Side-chain edits in a minibinder against a DUF1905 protein

The target was a DUF1905 domain-containing protein from Pseudomonadota.

Target sequence: MTHPAPEHWAIDAGDADVALLDVPPAEARARRFEIDVRFVVRCPDRLAEAWHALTVELDGKRHWQRRIPTSNPGQTDSLDYHCRVEVPAGAPLRIRALAQAHGARRLQLRIDAEEA

Starting binder sequence: SEDEREFRRLAARASAGIATAEDMEQFRQYWRRLAGKNKDFIDIYFDARLRLRRKFYEEHPGMDDEDRNRYYGGQ

Predicted starting complex, target first:
């Protein structure tokens, strides 16, 4: 009996402030995905009210958001989020990540969706 | 360098699913120093964390994301 290999979808948006990952439907099966979103910033040598924020939307609905003070002068800081979602047979999955930074420079915004 | 060596050692422990919470805090501190120097360290860090999480769920199939985060720390 043949079983399809587990799916892995990813987008590395580099230093962009938005990433969009569209996972197409699978008609024959329900799927469970482990979703990971990461946002990395470079911190200035002197931090003055720096912060960064990450928002994750699933299928157009805001699913999670966090904003933290940026705290690692001259080095890097980050935010990341993980969740598991069930996707019914025939349904797509759209994952949107929005990255904001103030006083720090965006380095990487990446989404991974790996079938469990 | 020694920082890079320690970073890679901790990445291996996380990828093998044997990293402790203390290991992961040390791993985070090394990654915060190194990531700006070479973007490959960003990918190594987050991939190792993904592997640890997969091992966690394999070993604890009834636990949810909040339970895992309490055990290993999120962020």
């Amino acid at each position: 009996m043949t079983h399809p290999a587990p799916e892995h979808w990813a987008i590395d948006a580099g230093d962009a402030d938005v990433a969009l990952l569209d996972v197409p439907p699978a008609e024959a099966r329900a799927r469970r995905f482990e979703i990971d979103v990461r946002f990395v910033v470079r911190c200035p040598d002197r931090l003055a009210e720096a912060w960064h924020a990450l928002t994750v939307e699933l299928d157009g609905k805001r699913h999670w958001q966090r904003r933290i003070p940026t705290s690692n002068p001259g080095q890097t800081d980050s935010l990341d989020y993980h969740c598991r979602v069930e996707v019914p047979a025939g349904a797509p999955l759209r994952i949107r990540a929005l990255a904001q930074a103030h006083g720090a420079r965006r380095l990487q915004l990446r989404i991974d969706a790996e079938e469990a | 360098s020694e920082d890079e060596r320690e970073f890679r050692r901790l990445a291996a422990r996380a990828s093998a699913g044997i990293a402790t919470a203390e290991d992961m805090e040390q791993f985070r501190q090394y990654w915060r120093r190194l990531a700006g120097k070479n973007k490959d360290f960003i990918d190594i860090y987050f991939d190792a964390r993904l592997r640890l999480r997969r091992k966690f769920y394999e070993e604890h199939p009834g636990m949810d994301d909040e339970d895992r985060n309490r055990y290993y720390g999120g962020q």

All structures and binding outcomes described here were computed, and none was measured.

The first step combined R32→E in binder helix 2 with D65→A in helix 4. With these edits, the target was predicted to be held more weakly. R32 had hydrogen-bonded to target S71 and N72, while D65 had bonded to target H82 and formed a salt bridge with R84. The variant could not be placed reliably, and neither edit could be blamed alone. The starting design remained the parent sequence.

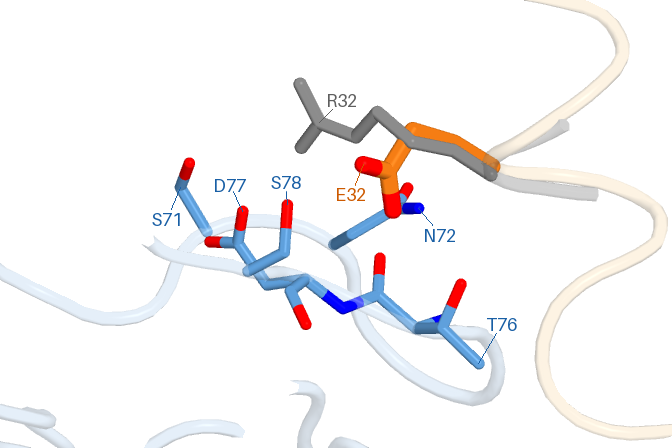
R32→E laid onto the earlier pose near target S71 and N72, with the old side chain gray, the new one orange and target residues blue. Throughout, dashed lines are the polar contacts of just the one model drawn; some don't hold up in repeat predictions, and the text doesn't count them.

For the R32→F variant, the modelled interface bound better. The phenylalanine gave up the hydrogen bonds to target S71 and N72 but lay against N72, T76 and D77, and its backbone bonded to T76. This closer fit to the target strand may have supplied the gain. F32 entered the parent sequence.

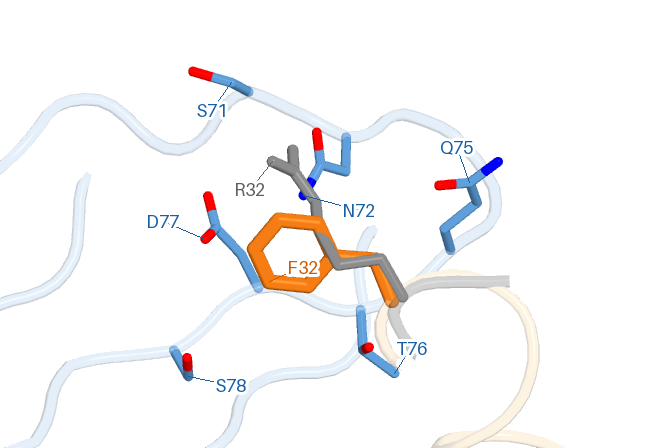
R32→F with target S71, N72, T76 and D77.

The next step paired R49→W with R53→K in helix 3. The predicted outcome was a large loss of affinity. R49 had formed a salt bridge with target D80, and R53 had paired with target E34 and D36 while bonding to H82. No dependable pose emerged, but a bulky neutral ring and a shorter cation plausibly served this acidic patch poorly. Both edits were dropped.

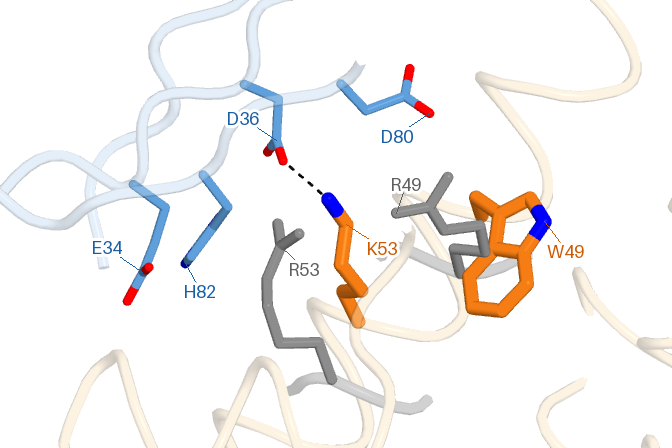
R49→W and R53→K with target E34, D36, D80 and H82.

Given L50→R in helix 3, the binder was expected to bind far better. Leucine had only grazed the target's acidic E34, D36 and E114. Arginine rested against D36 and formed a salt bridge with E114, which apparently outweighed its proximity to the target's positive R38. R50 was carried forward.

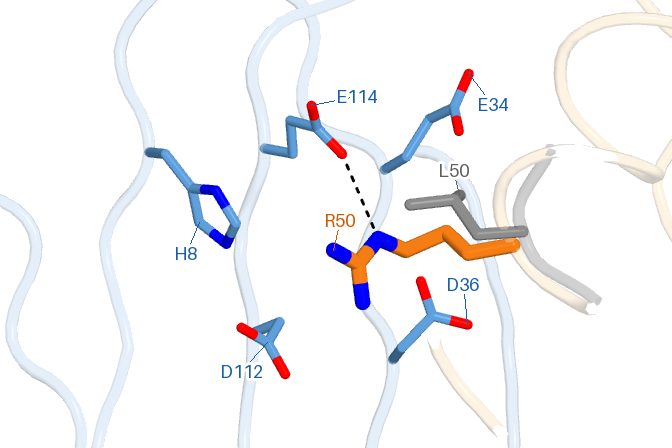
L50→R with target E34, D36, D112 and E114.

With R50→H, the target was predicted to be held more weakly. Histidine hydrogen-bonded to target E114 but lost the salt bridge and the contact with D36. A shorter, mostly uncharged side chain probably matched these carboxylates less well. The parent sequence kept R50.

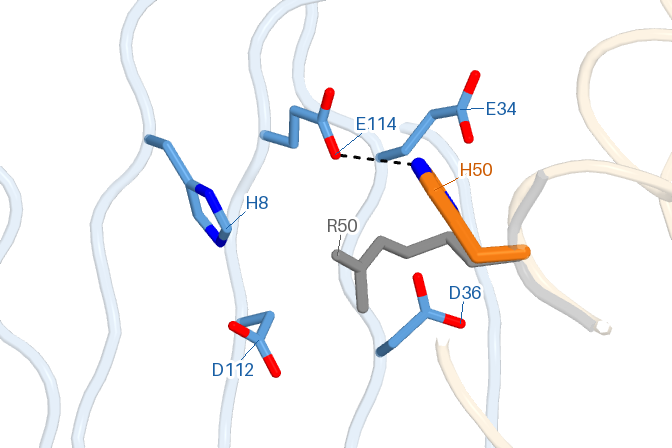
R50→H with target E34, D36, D112 and E114.

For the R50→M variant, the computed interface bound worse. Methionine was long enough to touch target D36 and D112 but had no charge to pair with E114, suggesting that reach alone was insufficient. The edit was set aside.

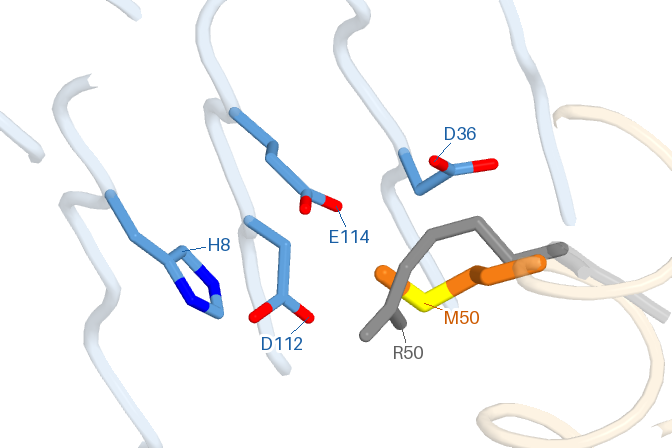
R50→M with target D36, D112 and E114.

The following edit was R50→S, and the prediction was a loss of affinity. Serine made only glancing contact with target D36 and none with E114. Polarity without length or charge seemed a poor substitute, and arginine stayed.

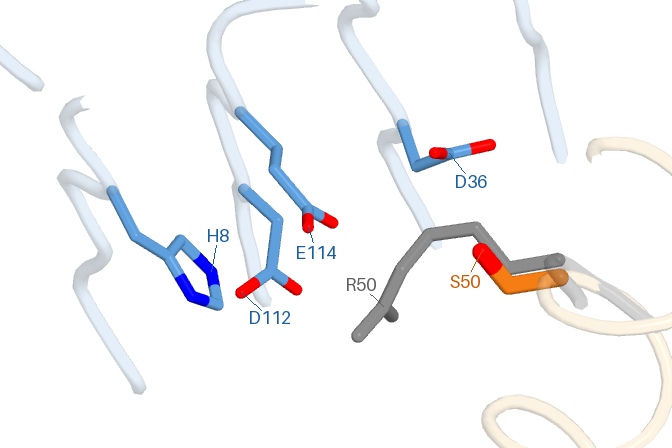
R50→S with target D36, D112 and E114.

Given D43→N and R50→Q, both in helix 3, the binder was expected to bind worse. Each edit replaced a charge with a neutral amide, so the salt bridges from position 43 to target R38 and from position 50 to target E114 became hydrogen bonds. Weaker electrostatic attraction was a likely cause, though the share of each edit was unknown. Neither was kept.

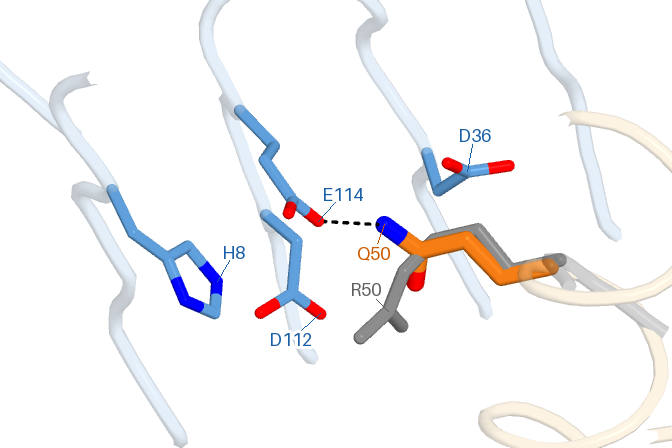
R50→Q with target D36, D112 and E114.

With Y57→N in helix 3, the predicted hold on the target weakened. Tyrosine had lain against target E34, H82 and R84 and hydrogen-bonded to H82, whereas asparagine only bonded to E34. The broad ring probably provided coverage that a small amide could not. Y57 was retained.

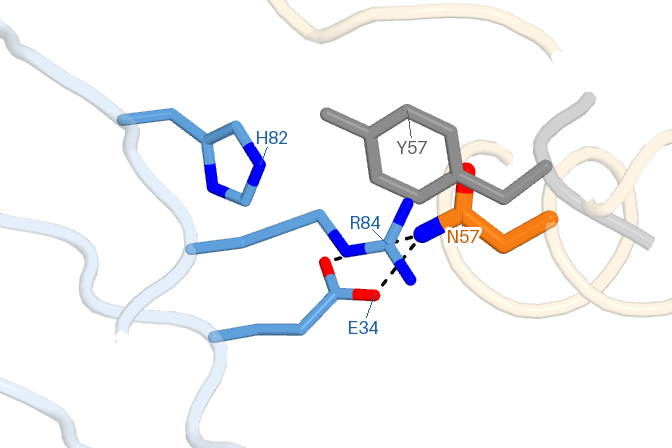
Y57→N with target E34, H82 and R84.

For the variant with A35→Y in helix 2 and F46→L in helix 3, the modelled interface bound far worse. A35 had sat against target T76, and F46 had covered target R38, V40 and D80. Crowding at position 35 or lost packing at 46 could have been responsible, but the variant had no trustworthy pose to examine. The parent sequence was unchanged.

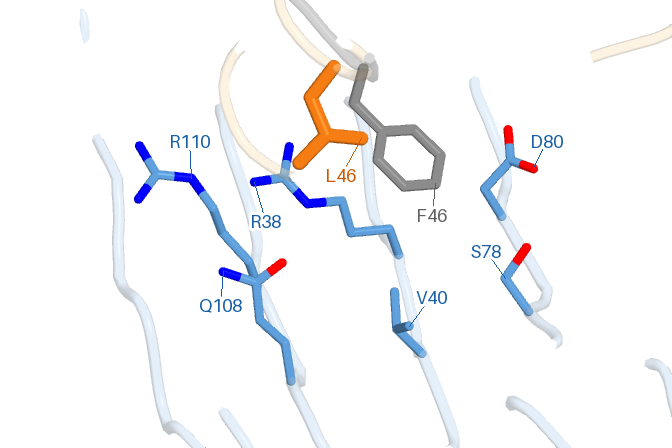
F46→L laid onto the earlier pose near target R38, V40 and D80.

The next step joined W31→F and G36→A in helix 2. The predicted outcome was a large gain of affinity. The smaller ring at 31 still touched target V40 but left S78. Glycine at 36 had scarcely reached target R42 and T76, while alanine settled against R42 and Q75. Alanine also favors helices more than glycine does, although the gain could not be assigned to either edit. Both entered the parent sequence.

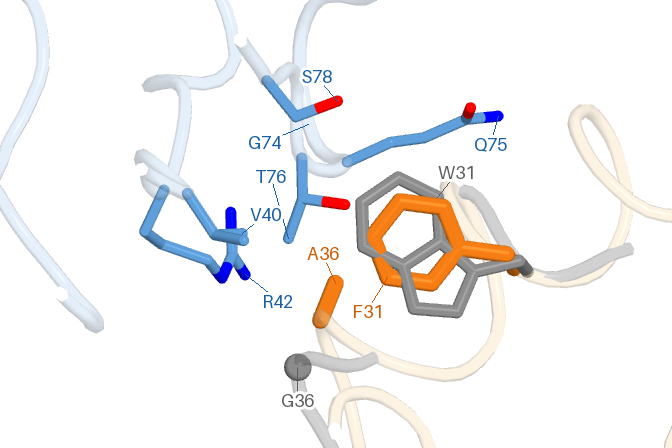
W31→F and G36→A with target V40, R42, Q75 and S78.

Given D65→Y, the binder was expected to bind about as well as before. The salt bridge to target R84 disappeared, and tyrosine found no lasting partner, suggesting that the bridge contributed little in this setting. The parent sequence kept D65.

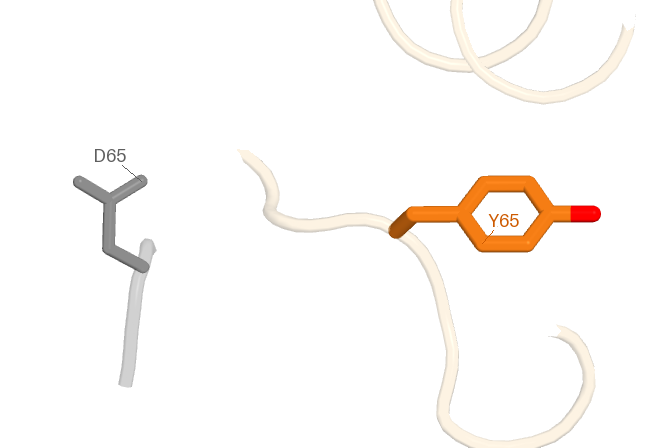
D65→Y, with the old binder laid onto the new pose.

With R68→F in helix 4, the target was predicted to be held more tightly. Arginine had touched target H82 but also placed a positive charge near target R84. Phenylalanine made no persistent target contact, so the benefit may have come from relieving repulsion, or from the contacts that binder D65 gained with target H82. F68 was carried forward.

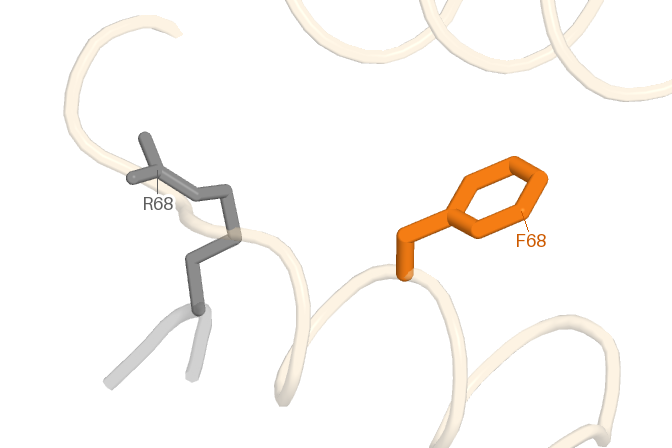
R68→F, with the old binder laid onto the new pose.

For the variant with F32→S and the loop edit D64→E, computed binding was about the same. Serine lost the ring's packing against target N72, T76 and D77 but preserved the backbone hydrogen bonds to T76. Either acid at 64 only brushed target R84. This hinted that the backbone bonds at 32 mattered more than the ring. Neither edit was adopted.

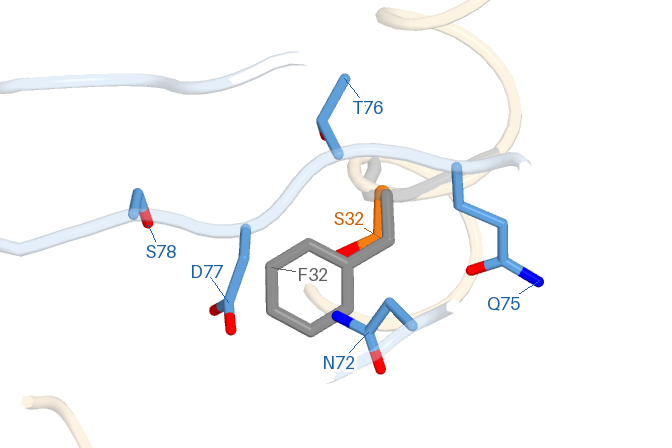
F32→S with target N72, T76 and D77.

Another step combined F32→W, R50→K and D65→Y. The prediction was a gain of affinity. Tryptophan preserved the phenylalanine's contacts and added a hydrogen bond to target S78. R50 had by then been bridging target D36, D112 and E114, of which lysine retained only E114. Y65, unlike in its earlier appearance, lay across target D80, Y81 and H82 and hydrogen-bonded to D80, while binder R49 and R53 lost their salt bridges to that residue. The tyrosine's contacts thus seemed to depend on its surroundings, but no single edit could be credited. All three were kept.

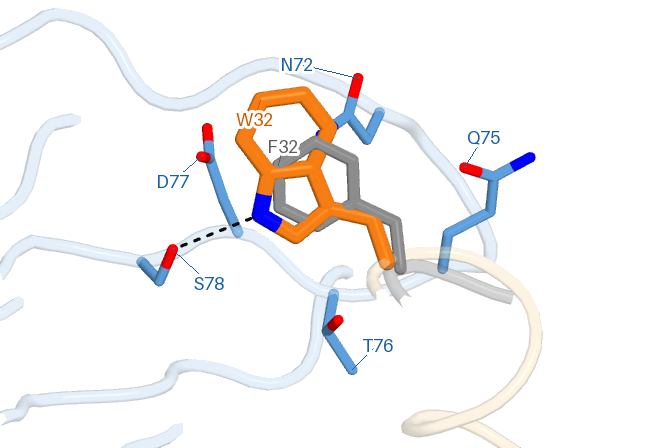
F32→W with target N72, T76, D77 and S78.

Given R33→K and A36→E in helix 2 together with R53→A, the binder was expected to bind worse. K33 touched target Q75 as arginine had, and E36 gained salt bridges to target R42 and R105. A53, however, abandoned target E34, D36 and H82. That loss plausibly outweighed the new bridges, though the edits were not tested separately. The parent sequence stood.

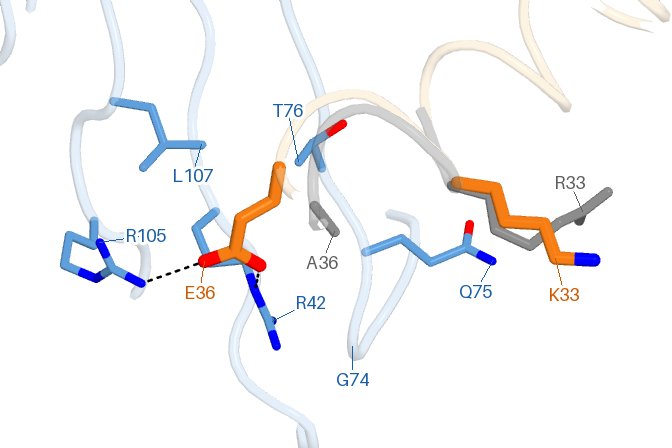
A36→E and R33→K with target R42, Q75, R105 and L107.

With Q75→S at the binder's C terminus, the target was predicted to be held about equally tightly. Serine kept the backbone hydrogen bond to target D80 but lost glutamine's contacts with target I68, D77 and S78, which therefore appeared to add little. The edit was not retained.

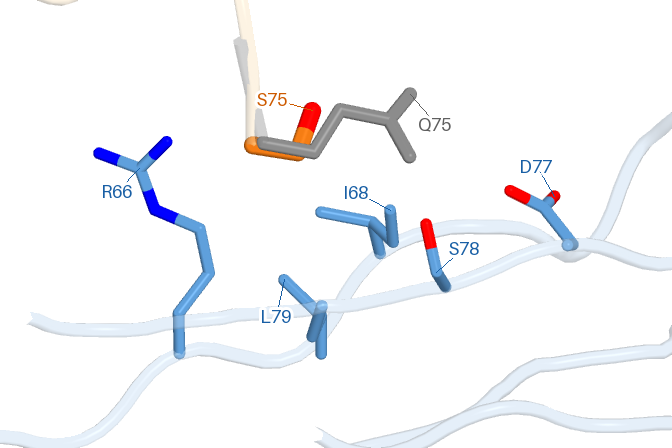
Binder Q75→S with target I68, D77 and S78.

The best design overall carried W31→F, R32→W, G36→A, L50→K, D65→Y and R68→F. It was predicted to bind far better than the start, through a confidently modelled interface.

Final binder sequence: SEDEREFRRLAARASAGIATAEDMEQFRQYFWRLAAKNKDFIDIYFDARKRLRRKFYEEHPGMDYEDFNRYYGGQ

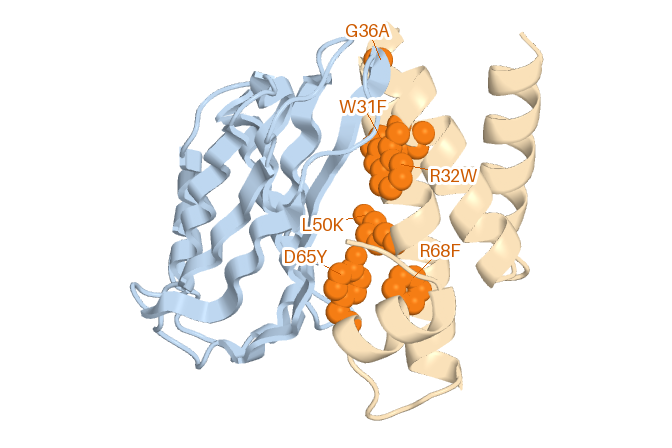
The final complex, with the target pale blue, the binder pale orange and side chains that differ from the start as orange spheres.

Against this target, the predictions favored a helix 3 with long, positive side chains facing the acidic E34, D36 and E114. The evidence was clearest at binder position 50, where arginine outranked leucine, histidine, methionine and serine, and lysine served in the best design. Binder R53 and R54 met the same patch, and Y57 supplied a ring over target H82 and R84. The predictions were also consistent with keeping an acid at 43 and an aromatic at 46 beside target R38, although these were changed only alongside other edits.

In helix 2, the favored designs had phenylalanine at 31, alanines at 35 and 36, and a residue at 32 whose backbone bonded to target T76, with tryptophan in the best. In helix 4, they had a neutral residue at 68 and, in combination with other edits, tyrosine at 65. The predictions argued against an uncharged residue at 50, a small amide at 57 and arginine at 68 near target R84, and, less directly, against giving up R53.